# Two Helices Across a Helical Groove: A Case Study in Interface Chemistry

The surface covered by this binder is a broad, mostly greasy groove between helices, rimmed with charged side chains. It belongs to a DUF6285 domain-containing protein from a Chloroflexota bacterium. The binder is a 63-residue miniprotein whose two helices, joined by a loop, lie along the groove.

Target sequence: MYDRPTLGELIDAARMHVETHIVPVLKAEPSLGRLYFQTLVAVNVLRIAEREIGLRGLHLGAQWSRLNALHEVMGDPPVPLPANTGEAEAALSDRVRGLCERIRAGAFDVNGEQVAARSALFDHLLATTREALQVANPKFLETAEREWEAVSKGQRVEGS

Target Phe37 and Val41 line one side of the groove, Cys100 and Ile103 another. Phe122, Leu125, Leu126, Leu133, Phe140 and Trp148 form a long apolar floor. Around them sit charges: Arg34, Arg104, Asp109 and Arg118.

Starting binder, the first template: SEREDKLKVIEHTKNLIDPDYDVLVFESDDESVEDVKKKYKKSLNKPGKEAFKLLRKLKKSLQ

This is the structural model for those sequences.
Amino acid sequence: MYDRPTLGELIDAARMHVETHIVPVLKAEPSLGRLYFQTLVAVNVLRIAEREIGLRGLHLGAQWSRLNALHEVMGDPPVPLPANTGEAEAALSDRVRGLCERIRAGAFDVNGEQVAARSALFDHLLATTREALQVANPKFLETAEREWEAVSKGQRVEGS
Amino acid sequence: SEREDKLKVIEHTKNLIDPDYDVLVFESDDESVEDVKKKYKKSLNKPGKEAFKLLRKLKKSLQ
Repeated sequence: MYDRPTLGELIDAARMHVETHIVPVLKAEPSLGRLYFQTLVAVNVLRIAEREIGLRGLHLGAQWSRLNALHEVMGDPPVPLPANTGEAEAALSDRVRGLCERIRAGAFDVNGEQVAARSALFDHLLATTREALQVANPKFLETAEREWEAVSKGQRVEGS
Repeated sequence: SEREDKLKVIEHTKNLIDPDYDVLVFESDDESVEDVKKKYKKSLNKPGKEAFKLLRKLKKSLQ
């Protein structure tokens, strides 16, 4: 069975070539400032793709598991994750759509739902936002985590 | 409403995964690289800022 090169390795090689050999040439030429900036954006897009390829399987499994945990708290049966990746992605998309419908229906309202279900939804939303930022903008995630920790500690101690 | 805040977090999370990948096109010859760079940086960070703002609000409402 072939496992080489992986899609991630192909993207990494292309990004490294552009970043190492093309970007410096553009940077050194003032009349190419627009192209230089656009090329830096393209490099960032390739870095996002590298992280998506590397992390998507873990994130898909974690999101599915949390949705099953939420279902169990609400008295619903767990749903098995499809083994085929394309089917799993489509199934996850459908489950998110169903979650939105339940939110709109008031399933997680303060006065109509259990604390456990509301807490499980919150944990899922926070974790999913973190996972998305690991792919899309990990530098911003670092800033957001520091601010999140500071607010959490301030709420227990500061009083302001 | 709290329902809308929950739905908006989901929406912002989708926007994080599917950001505008168009290489920023200068809309006119007068638009500077610095102006476009600022717009790009703003658009890159905005969905995460909005999602965390809503998440902080939702956290308080759990209490």

Every structure and outcome here was computed: a prediction model's interface score, not a laboratory assay, decided each comparison.

## Trial 1: lysine 49 to phenylalanine

Binder Lys49, on helix 2, lay against target Phe140. The substitution replaced its flexible, charged chain with an aromatic ring. Predicted affinity was essentially unchanged, and the template stayed as it was. Phe49 kept the contact with Phe140 and added no other, which may be why the exchange was neutral.

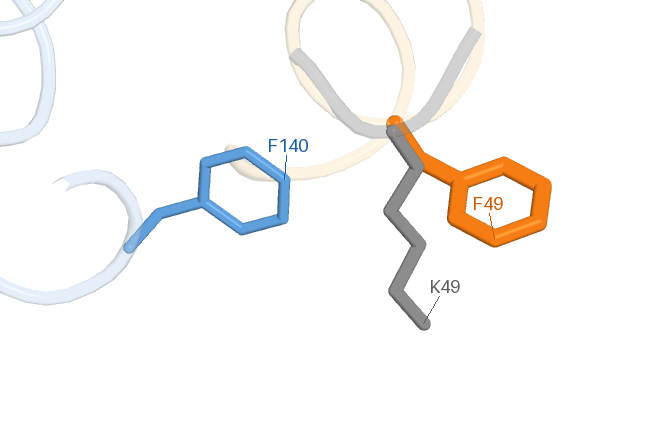
Lysine 49 to phenylalanine, with target Phe140; the old side chain is gray, the new one orange and the target residue blue. Throughout, dashed lines are the polar contacts of just the one model drawn; the text counts only contacts that most of the models share.

## Trial 2: leucine 7 to glutamate, tyrosine 40 to threonine, leucine 44 to asparagine, leucine 58 to glutamate

Binder Leu7, on helix 1, nestled against target Cys100, Ile103 and Arg104. On helix 2, Tyr40 covered Phe37 and Val41 and hydrogen-bonded to Asn44, Leu44 made a backbone hydrogen bond to Asn137, and Leu58 met Phe122. All four changed together. The variant was predicted to bind far more weakly, so the template was kept. The model could not place it reliably, leaving no new contacts to read. Putting acids where two leucines had met apolar residues is a likely contributor, but the four effects cannot be separated.

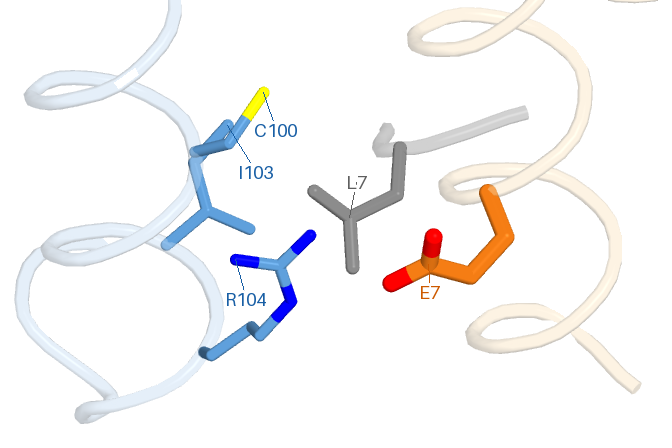
Leucine 7 to glutamate, laid onto the earlier design's pose, near target Cys100, Ile103 and Arg104.

## Trial 3: lysine 37 to methionine, alanine 51 to proline, leucine 58 to valine, lysine 59 to arginine

All four residues sit on helix 2. Lys37 touched target Phe37, Ala51 only grazed Thr129, Leu58 met Phe122, and Lys59 lay against Phe122 and Trp148. Predicted affinity was far lower, and the template did not change. Again the complex had no trustworthy placement. Proline commonly disrupts helices, so Pro51 is a reasonable suspect, though the trial does not isolate it.

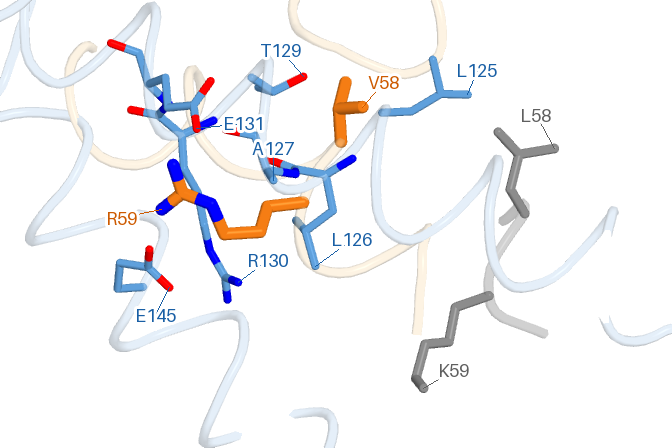
Lysine 59 to arginine and leucine 58 to valine, laid onto the earlier design's pose, near target residues including Leu125, Leu126 and Arg130.

## Trial 4: lysine 6 to tyrosine

Binder Lys6, on helix 1, rested its chain on target Ile103, Leu121 and Leu125. Its side chain hydrogen-bonded to the backbone of Phe108, while its charge lay near that of Arg118. With tyrosine, predicted affinity was about the same; the template stood. Tyr6 kept all three apolar contacts but lost the hydrogen bond. Relief from the like charge of Arg118 may have offset that loss.

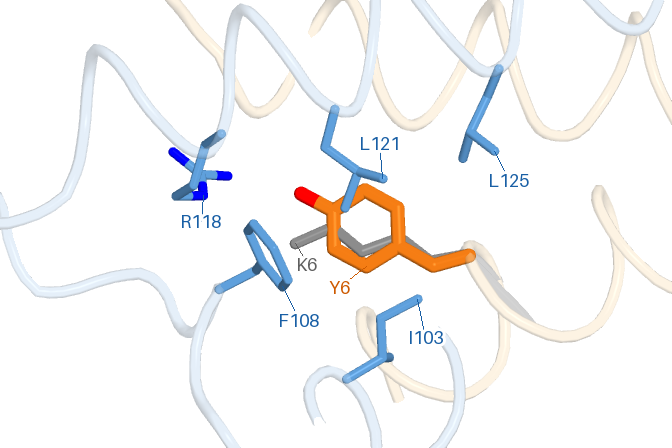
Lysine 6 to tyrosine, with target Ile103, Phe108, Arg118, Leu121 and Leu125.

## Trial 5: arginine 3 to phenylalanine, aspartate 30 to glutamate, phenylalanine 52 to leucine, leucine 62 to isoleucine

Binder Arg3, on helix 1, paired with target Asp109, hydrogen-bonded to the backbone of Arg104 and lay over Gly106. Asp30, in the loop, skimmed Arg34. On helix 2, Phe52 filled a pocket of Leu126, Thr129, Leu133, Ala144 and Trp148, and Leu62 touched Arg118, Ser119 and Phe122. The combination was predicted to bind more weakly and was not carried forward. Phe3 met Ile103 and Arg104, Leu52 reached only Phe140, and Ile62 lost Arg118. Glu2 also gave up its salt bridge with Arg118 and moved near Asp109, a like charge. Losing Arg3's positive charge beside Asp109 probably hurt, but the changes came together.

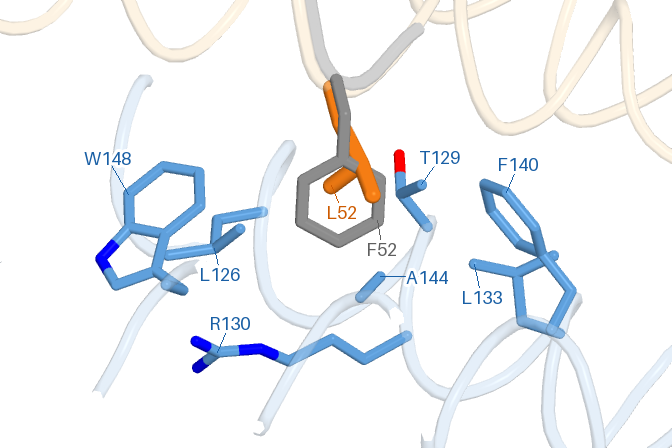
Phenylalanine 52 to leucine, with target residues including Leu126, Leu133, Phe140 and Trp148.

## Trial 6: asparagine 45 to isoleucine

Binder Asn45, on helix 2, hydrogen-bonded to target Asn137 and touched Phe140. Isoleucine could keep only the second kind of contact. Predicted affinity was higher, and this variant became the new template. Ile45 stayed against Phe140. On helix 1, Ile17 gained Ile48 and Ala136, while Thr13 lost its hydrogen bond to Thr129 and Tyr21 left Val45. An apolar side chain probably suits Phe140 better than an amide does, enough to repay the lost hydrogen bonds.

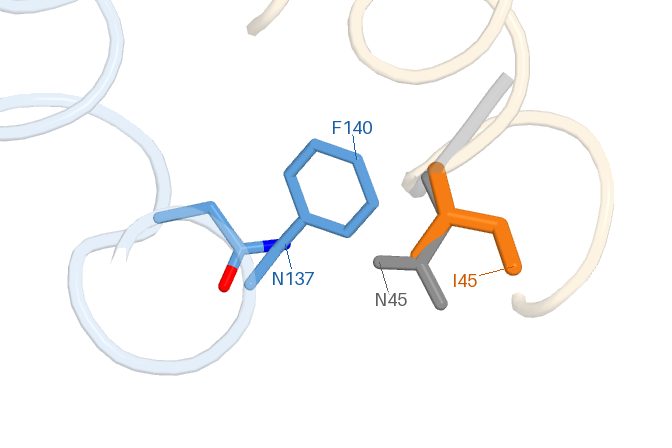
Asparagine 45 to isoleucine, with target Asn137 and Phe140.

## Trial 7: valine 33 to asparagine

Binder Val33, at the start of helix 2, sat on target Gly33 and Arg34. Its substitution made the side chain polar at similar size. The result was predicted to bind more weakly, and the template was retained. Asn33 touched Phe37 instead, and Ile17 lost Ile48 and Ala136. Thr13 recovered its hydrogen bond to Thr129, evidently without compensating. A polar amide is probably a poor partner for the ring of Phe37.

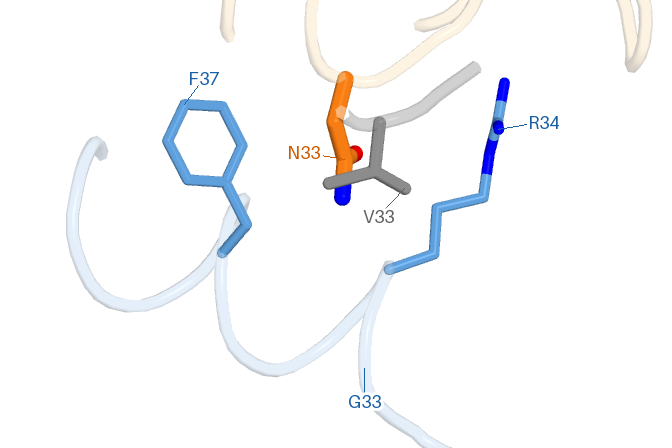
Valine 33 to asparagine, with target Gly33, Arg34 and Phe37.

## Trial 8: glutamate 2 to leucine, leucine 7 to phenylalanine, valine 23 to alanine, isoleucine 45 to serine

On helix 1, binder Glu2 formed a salt bridge with target Arg118, Leu7 met Cys100, Ile103 and Arg104, and Val23 touched Phe37, Gln38 and Val41. Ile45, on helix 2, lay on Phe140. Predicted affinity fell, and the template was unchanged. Leu2 could not replace the salt bridge, Phe7 lost Ile103, and Ala23 made no lasting contact; Ser45 still touched Phe140. Lost charge pairing and lost apolar cover both fit the result, in unknown shares.

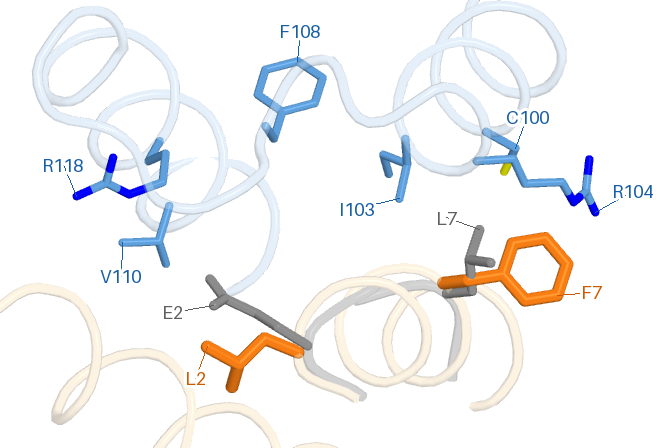
Leucine 7 to phenylalanine and glutamate 2 to leucine, with target residues including Cys100, Ile103, Arg104 and Arg118.

## Trial 9: arginine 3 to aspartate

Here binder Arg3, with its salt bridge to target Asp109 and its hydrogen bond to the backbone of Arg104, was changed alone, reversing its charge. The variant was predicted to bind more weakly, so Arg3 stayed in the template. Asp3 touched Ile103 but sat near Asp109. Two negative charges in place of an opposite pair are the likeliest reason.

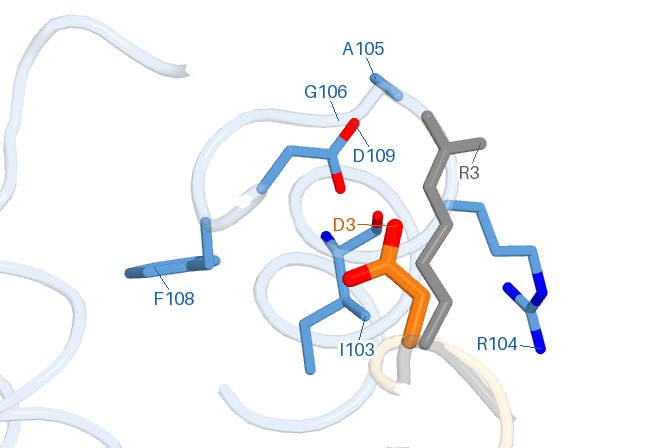
Arginine 3 to aspartate, with target residues including Arg104, Gly106 and Asp109.

## Trial 10: threonine 13 to valine, isoleucine 17 to arginine, glutamate 27 to aspartate, aspartate 29 to proline

On helix 1, binder Thr13 touched target Thr129 and Ala132, and Ile17 touched Ile48 and Ala136. Glu27 and Asp29, in the loop, had no lasting contact. Together the four substitutions were predicted to bind more tightly, and they became the new template. Arg17 gained a salt bridge with Glu52 and kept Ala136, giving up Ile48. Val13 held Thr129 only, Asp27 touched nothing, and Pro29 came just within reach of Arg34. The new salt bridge is the clearest gain, but no single substitution can claim the improvement.

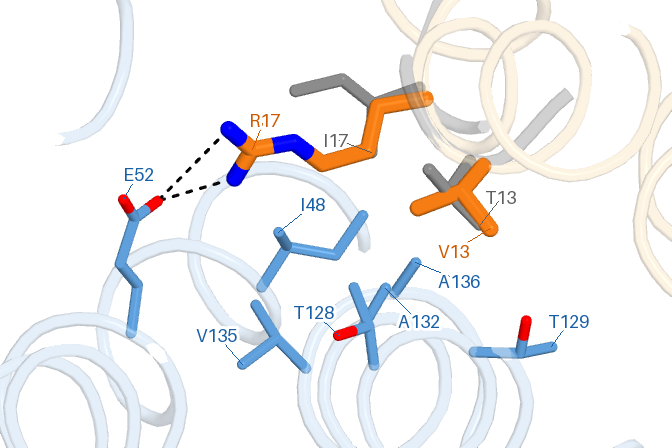
Isoleucine 17 to arginine and threonine 13 to valine, with target residues including Ile48, Glu52, Thr129 and Ala136.

## Trial 11: serine 61 to valine

Binder Ser61, near the end of helix 2, was only marginally in contact with target Arg118. Valine left predicted affinity level, and the template was kept. Val61 made a backbone hydrogen bond to Arg118, while Arg17 lost Ala136. At this edge of the interface, the side chain itself seems to matter little.

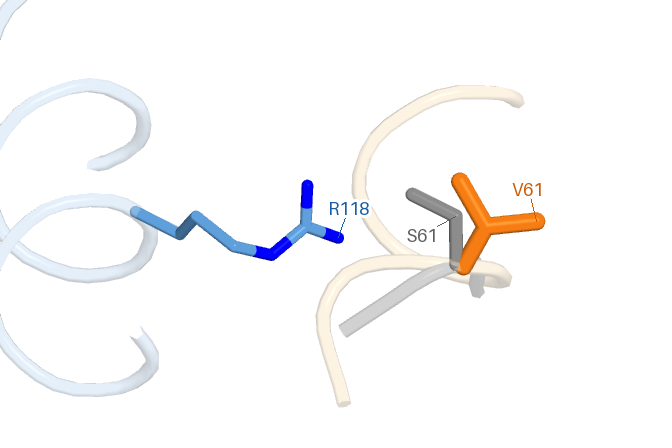
Serine 61 to valine, with target Arg118.

## Trial 12: glutamate 2 to arginine, leucine 55 to valine, leucine 58 to isoleucine, leucine 62 to valine

Binder Glu2 paired with target Arg118. On helix 2, Leu55 filled the space among Phe122, Leu125, Leu126, Thr129 and Trp148, Leu58 met Phe122, and Leu62 lay on Arg118, Ser119 and Phe122. Predicted affinity was far lower; the template remained. The binder shifted in its modelled pose. Arg2 found no stable partner, Val55 lost Thr129 and Trp148, Ile58 only brushed Leu125, and Val62 kept just Arg118. Less apolar cover and a lost charge pair probably acted together.

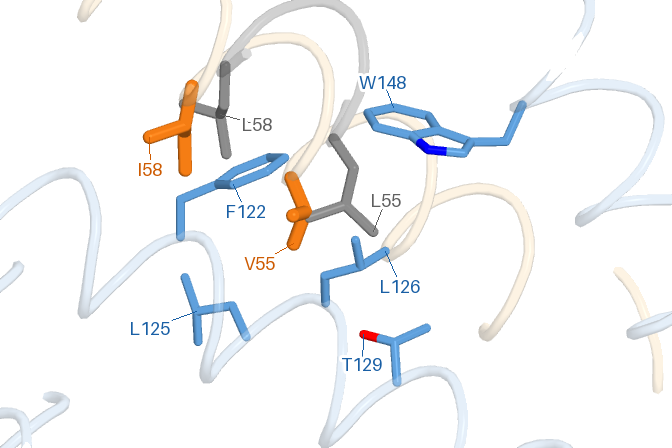
Leucine 55 to valine and leucine 58 to isoleucine, with target Phe122, Leu125, Leu126, Thr129 and Trp148.

## Trial 13: arginine 17 to lysine, valine 33 to alanine, arginine 56 to tyrosine, leucine 58 to phenylalanine

Binder Arg17 bridged to target Glu52 and touched Ala136. On helix 2, Val33 sat on Gly33 and Arg34, Arg56 on Trp148, and Leu58 on Phe122. The group was predicted to bind about equally well, so the template was not replaced. Lys17 preserved the salt bridge and met Ile48, Ala33 kept Arg34, Tyr56 added Val151, and Phe58 added Leu121 and Leu125. Elsewhere, Glu2 lost its salt bridge and Lys6 its hydrogen bond. These gains and losses may have balanced.

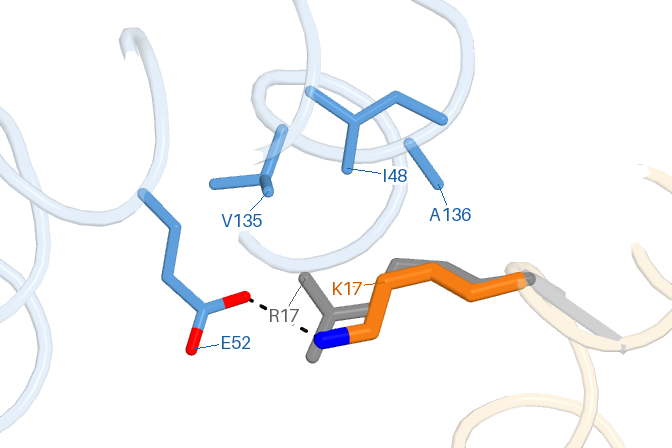
Arginine 17 to lysine, with target Ile48, Glu52, Val135 and Ala136.

## Trial 14: valine 9 to asparagine, proline 29 to aspartate, alanine 51 to aspartate, arginine 56 to leucine

Binder Val9, on helix 1, grazed target Leu125 and Thr129, Pro29 skirted Arg34, Ala51 lay at the edge of Thr129, and Arg56 covered Trp148. The variant was predicted to bind far more weakly and was set aside. Yet Asn9 gained a hydrogen bond to Thr129, and Leu56 met both Trp148 and Val151. The contacts do not explain so large a drop. A charge at position 51, close to the apolar floor, is one possible cause.

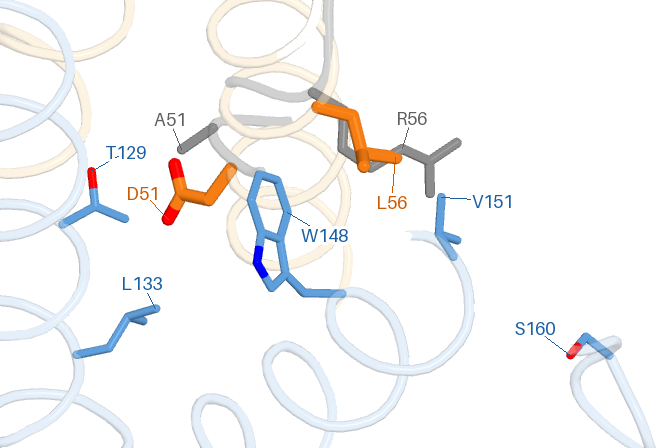
Arginine 56 to leucine and alanine 51 to aspartate, with target residues including Thr129, Leu133, Trp148 and Val151.

## Trial 15: isoleucine 10 to valine, tyrosine 40 to arginine, leucine 55 to phenylalanine, leucine 62 to valine

Binder Ile10, on helix 1, touched target Cys100 and Leu125. On helix 2, Tyr40 covered Phe37 and Val41, Leu55 sat between Phe122 and Trp148, and Leu62 met Arg118, Ser119 and Phe122. Predicted affinity was lower, and the template held. Arg40 and Phe55 kept their predecessors' contacts, but Val10 lost Leu125 and Val62 lost Arg118. The shorter side chains may have left the surface less well covered.

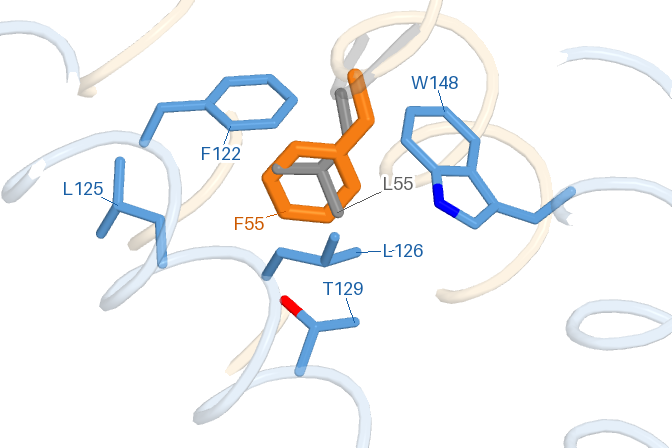
Leucine 55 to phenylalanine, with target Phe122, Leu125, Leu126, Thr129 and Trp148.

## Trial 16: serine 28 to phenylalanine, alanine 51 to tyrosine, phenylalanine 52 to glutamate, leucine 62 to methionine

Binder Ser28, in the loop, made a backbone hydrogen bond to target Arg34. On helix 2, Ala51 skimmed Thr129, Phe52 filled the pocket of Thr129, Leu133, Leu141, Ala144 and Trp148, and Leu62 met Arg118, Ser119 and Phe122. The variant was predicted to bind far more weakly, leaving the template in place. Phe28 kept the backbone bond, and Tyr51 gained many contacts, including a hydrogen bond to Glu145. Glu52, however, lost the pocket and lay near Glu147, and Met62 held nothing. An acid replacing an aromatic ring there is a probable cause, though not an isolated one.

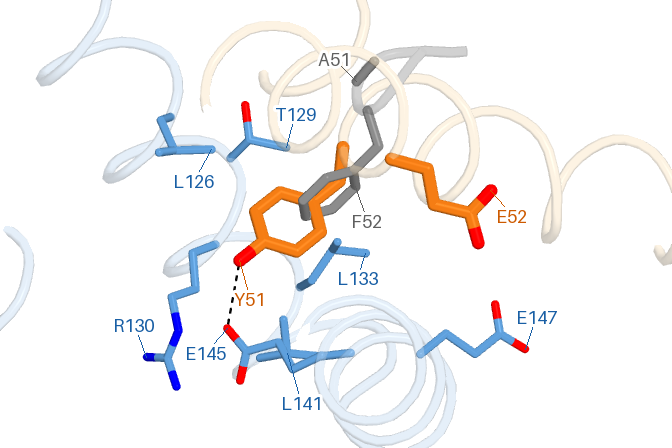
Phenylalanine 52 to glutamate and alanine 51 to tyrosine, with target residues including Leu126, Leu133, Glu145 and Glu147.

## Trial 17: phenylalanine 52 to leucine

This substitution tested binder Phe52 alone, in the same pocket of target Thr129, Leu133, Leu141, Ala144 and Trp148. Predicted affinity barely differed, and the template was not replaced. Leu52 kept Thr129 and Trp148 and gained Phe140, but lost the other three. Leucine is smaller but still apolar, which probably explains why it was tolerated.

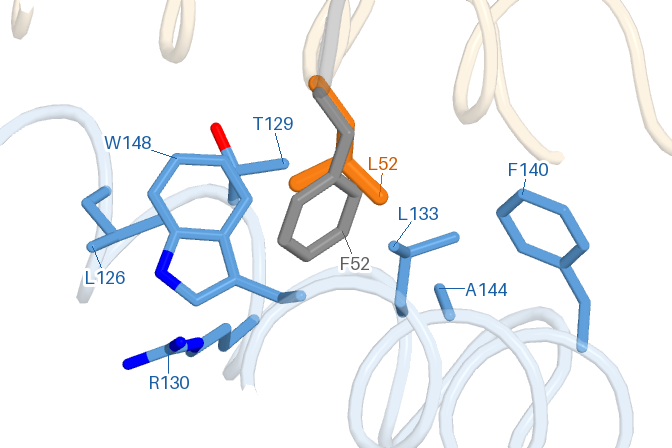
Phenylalanine 52 to leucine, with target residues including Thr129, Leu133, Phe140, Ala144 and Trp148.

## The best design

The best design overall was the template set in trial 10. It carries Ile45 from trial 6 together with Val13, Arg17, Asp27 and Pro29, and is predicted to bind more tightly than the starting binder.

Final sequence: SEREDKLKVIEHVKNLRDPDYDVLVFDSPDESVEDVKKKYKKSLIKPGKEAFKLLRKLKKSLQ

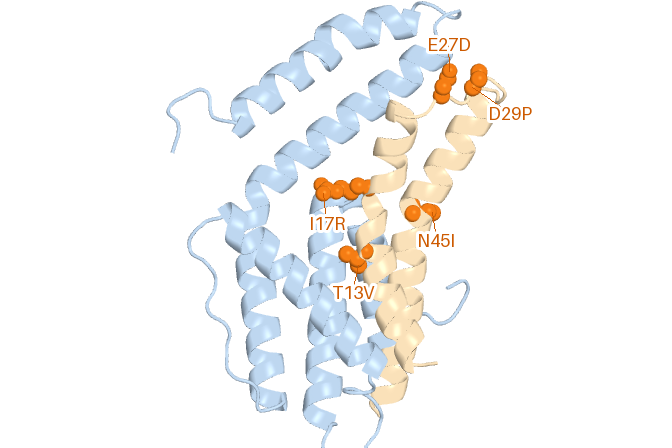
The whole final complex, with the target pale blue, the binder pale orange and the side chains that differ from the start shown as orange spheres.

## What this target wants from a binder

The predictions favor an apolar ridge along helix 2. Position 52 needs a greasy side chain for the pocket near target Trp148: phenylalanine and leucine scored alike, while glutamate appeared in a far weaker group. Leucine is the safest choice at 55 and 62, where every replacement tried belonged to a weaker group. Position 58 accepted phenylalanine within a neutral group. Isoleucine at 45 was favored over asparagine against Phe140, and at 33 valine was favored over asparagine, with alanine tolerated in a group.

On helix 1, the predictions favor leucine at 7, though its replacements were never tested alone. Charge should complement the rim: arginine at 3 faces Asp109, and arginine or lysine at 17 can pair with Glu52. Glutamate at 2 can pair with Arg118, but a group that lost this bridge still held level, so it may not be essential.

Positions 6, 49 and 61 each tolerated the one change tried. What to avoid is an acid beside Asp109 and, less certainly, acids against the apolar floor. Caution also fits position 51, where proline, aspartate and tyrosine all came in far weaker groups, so a small alanine remains the prudent choice.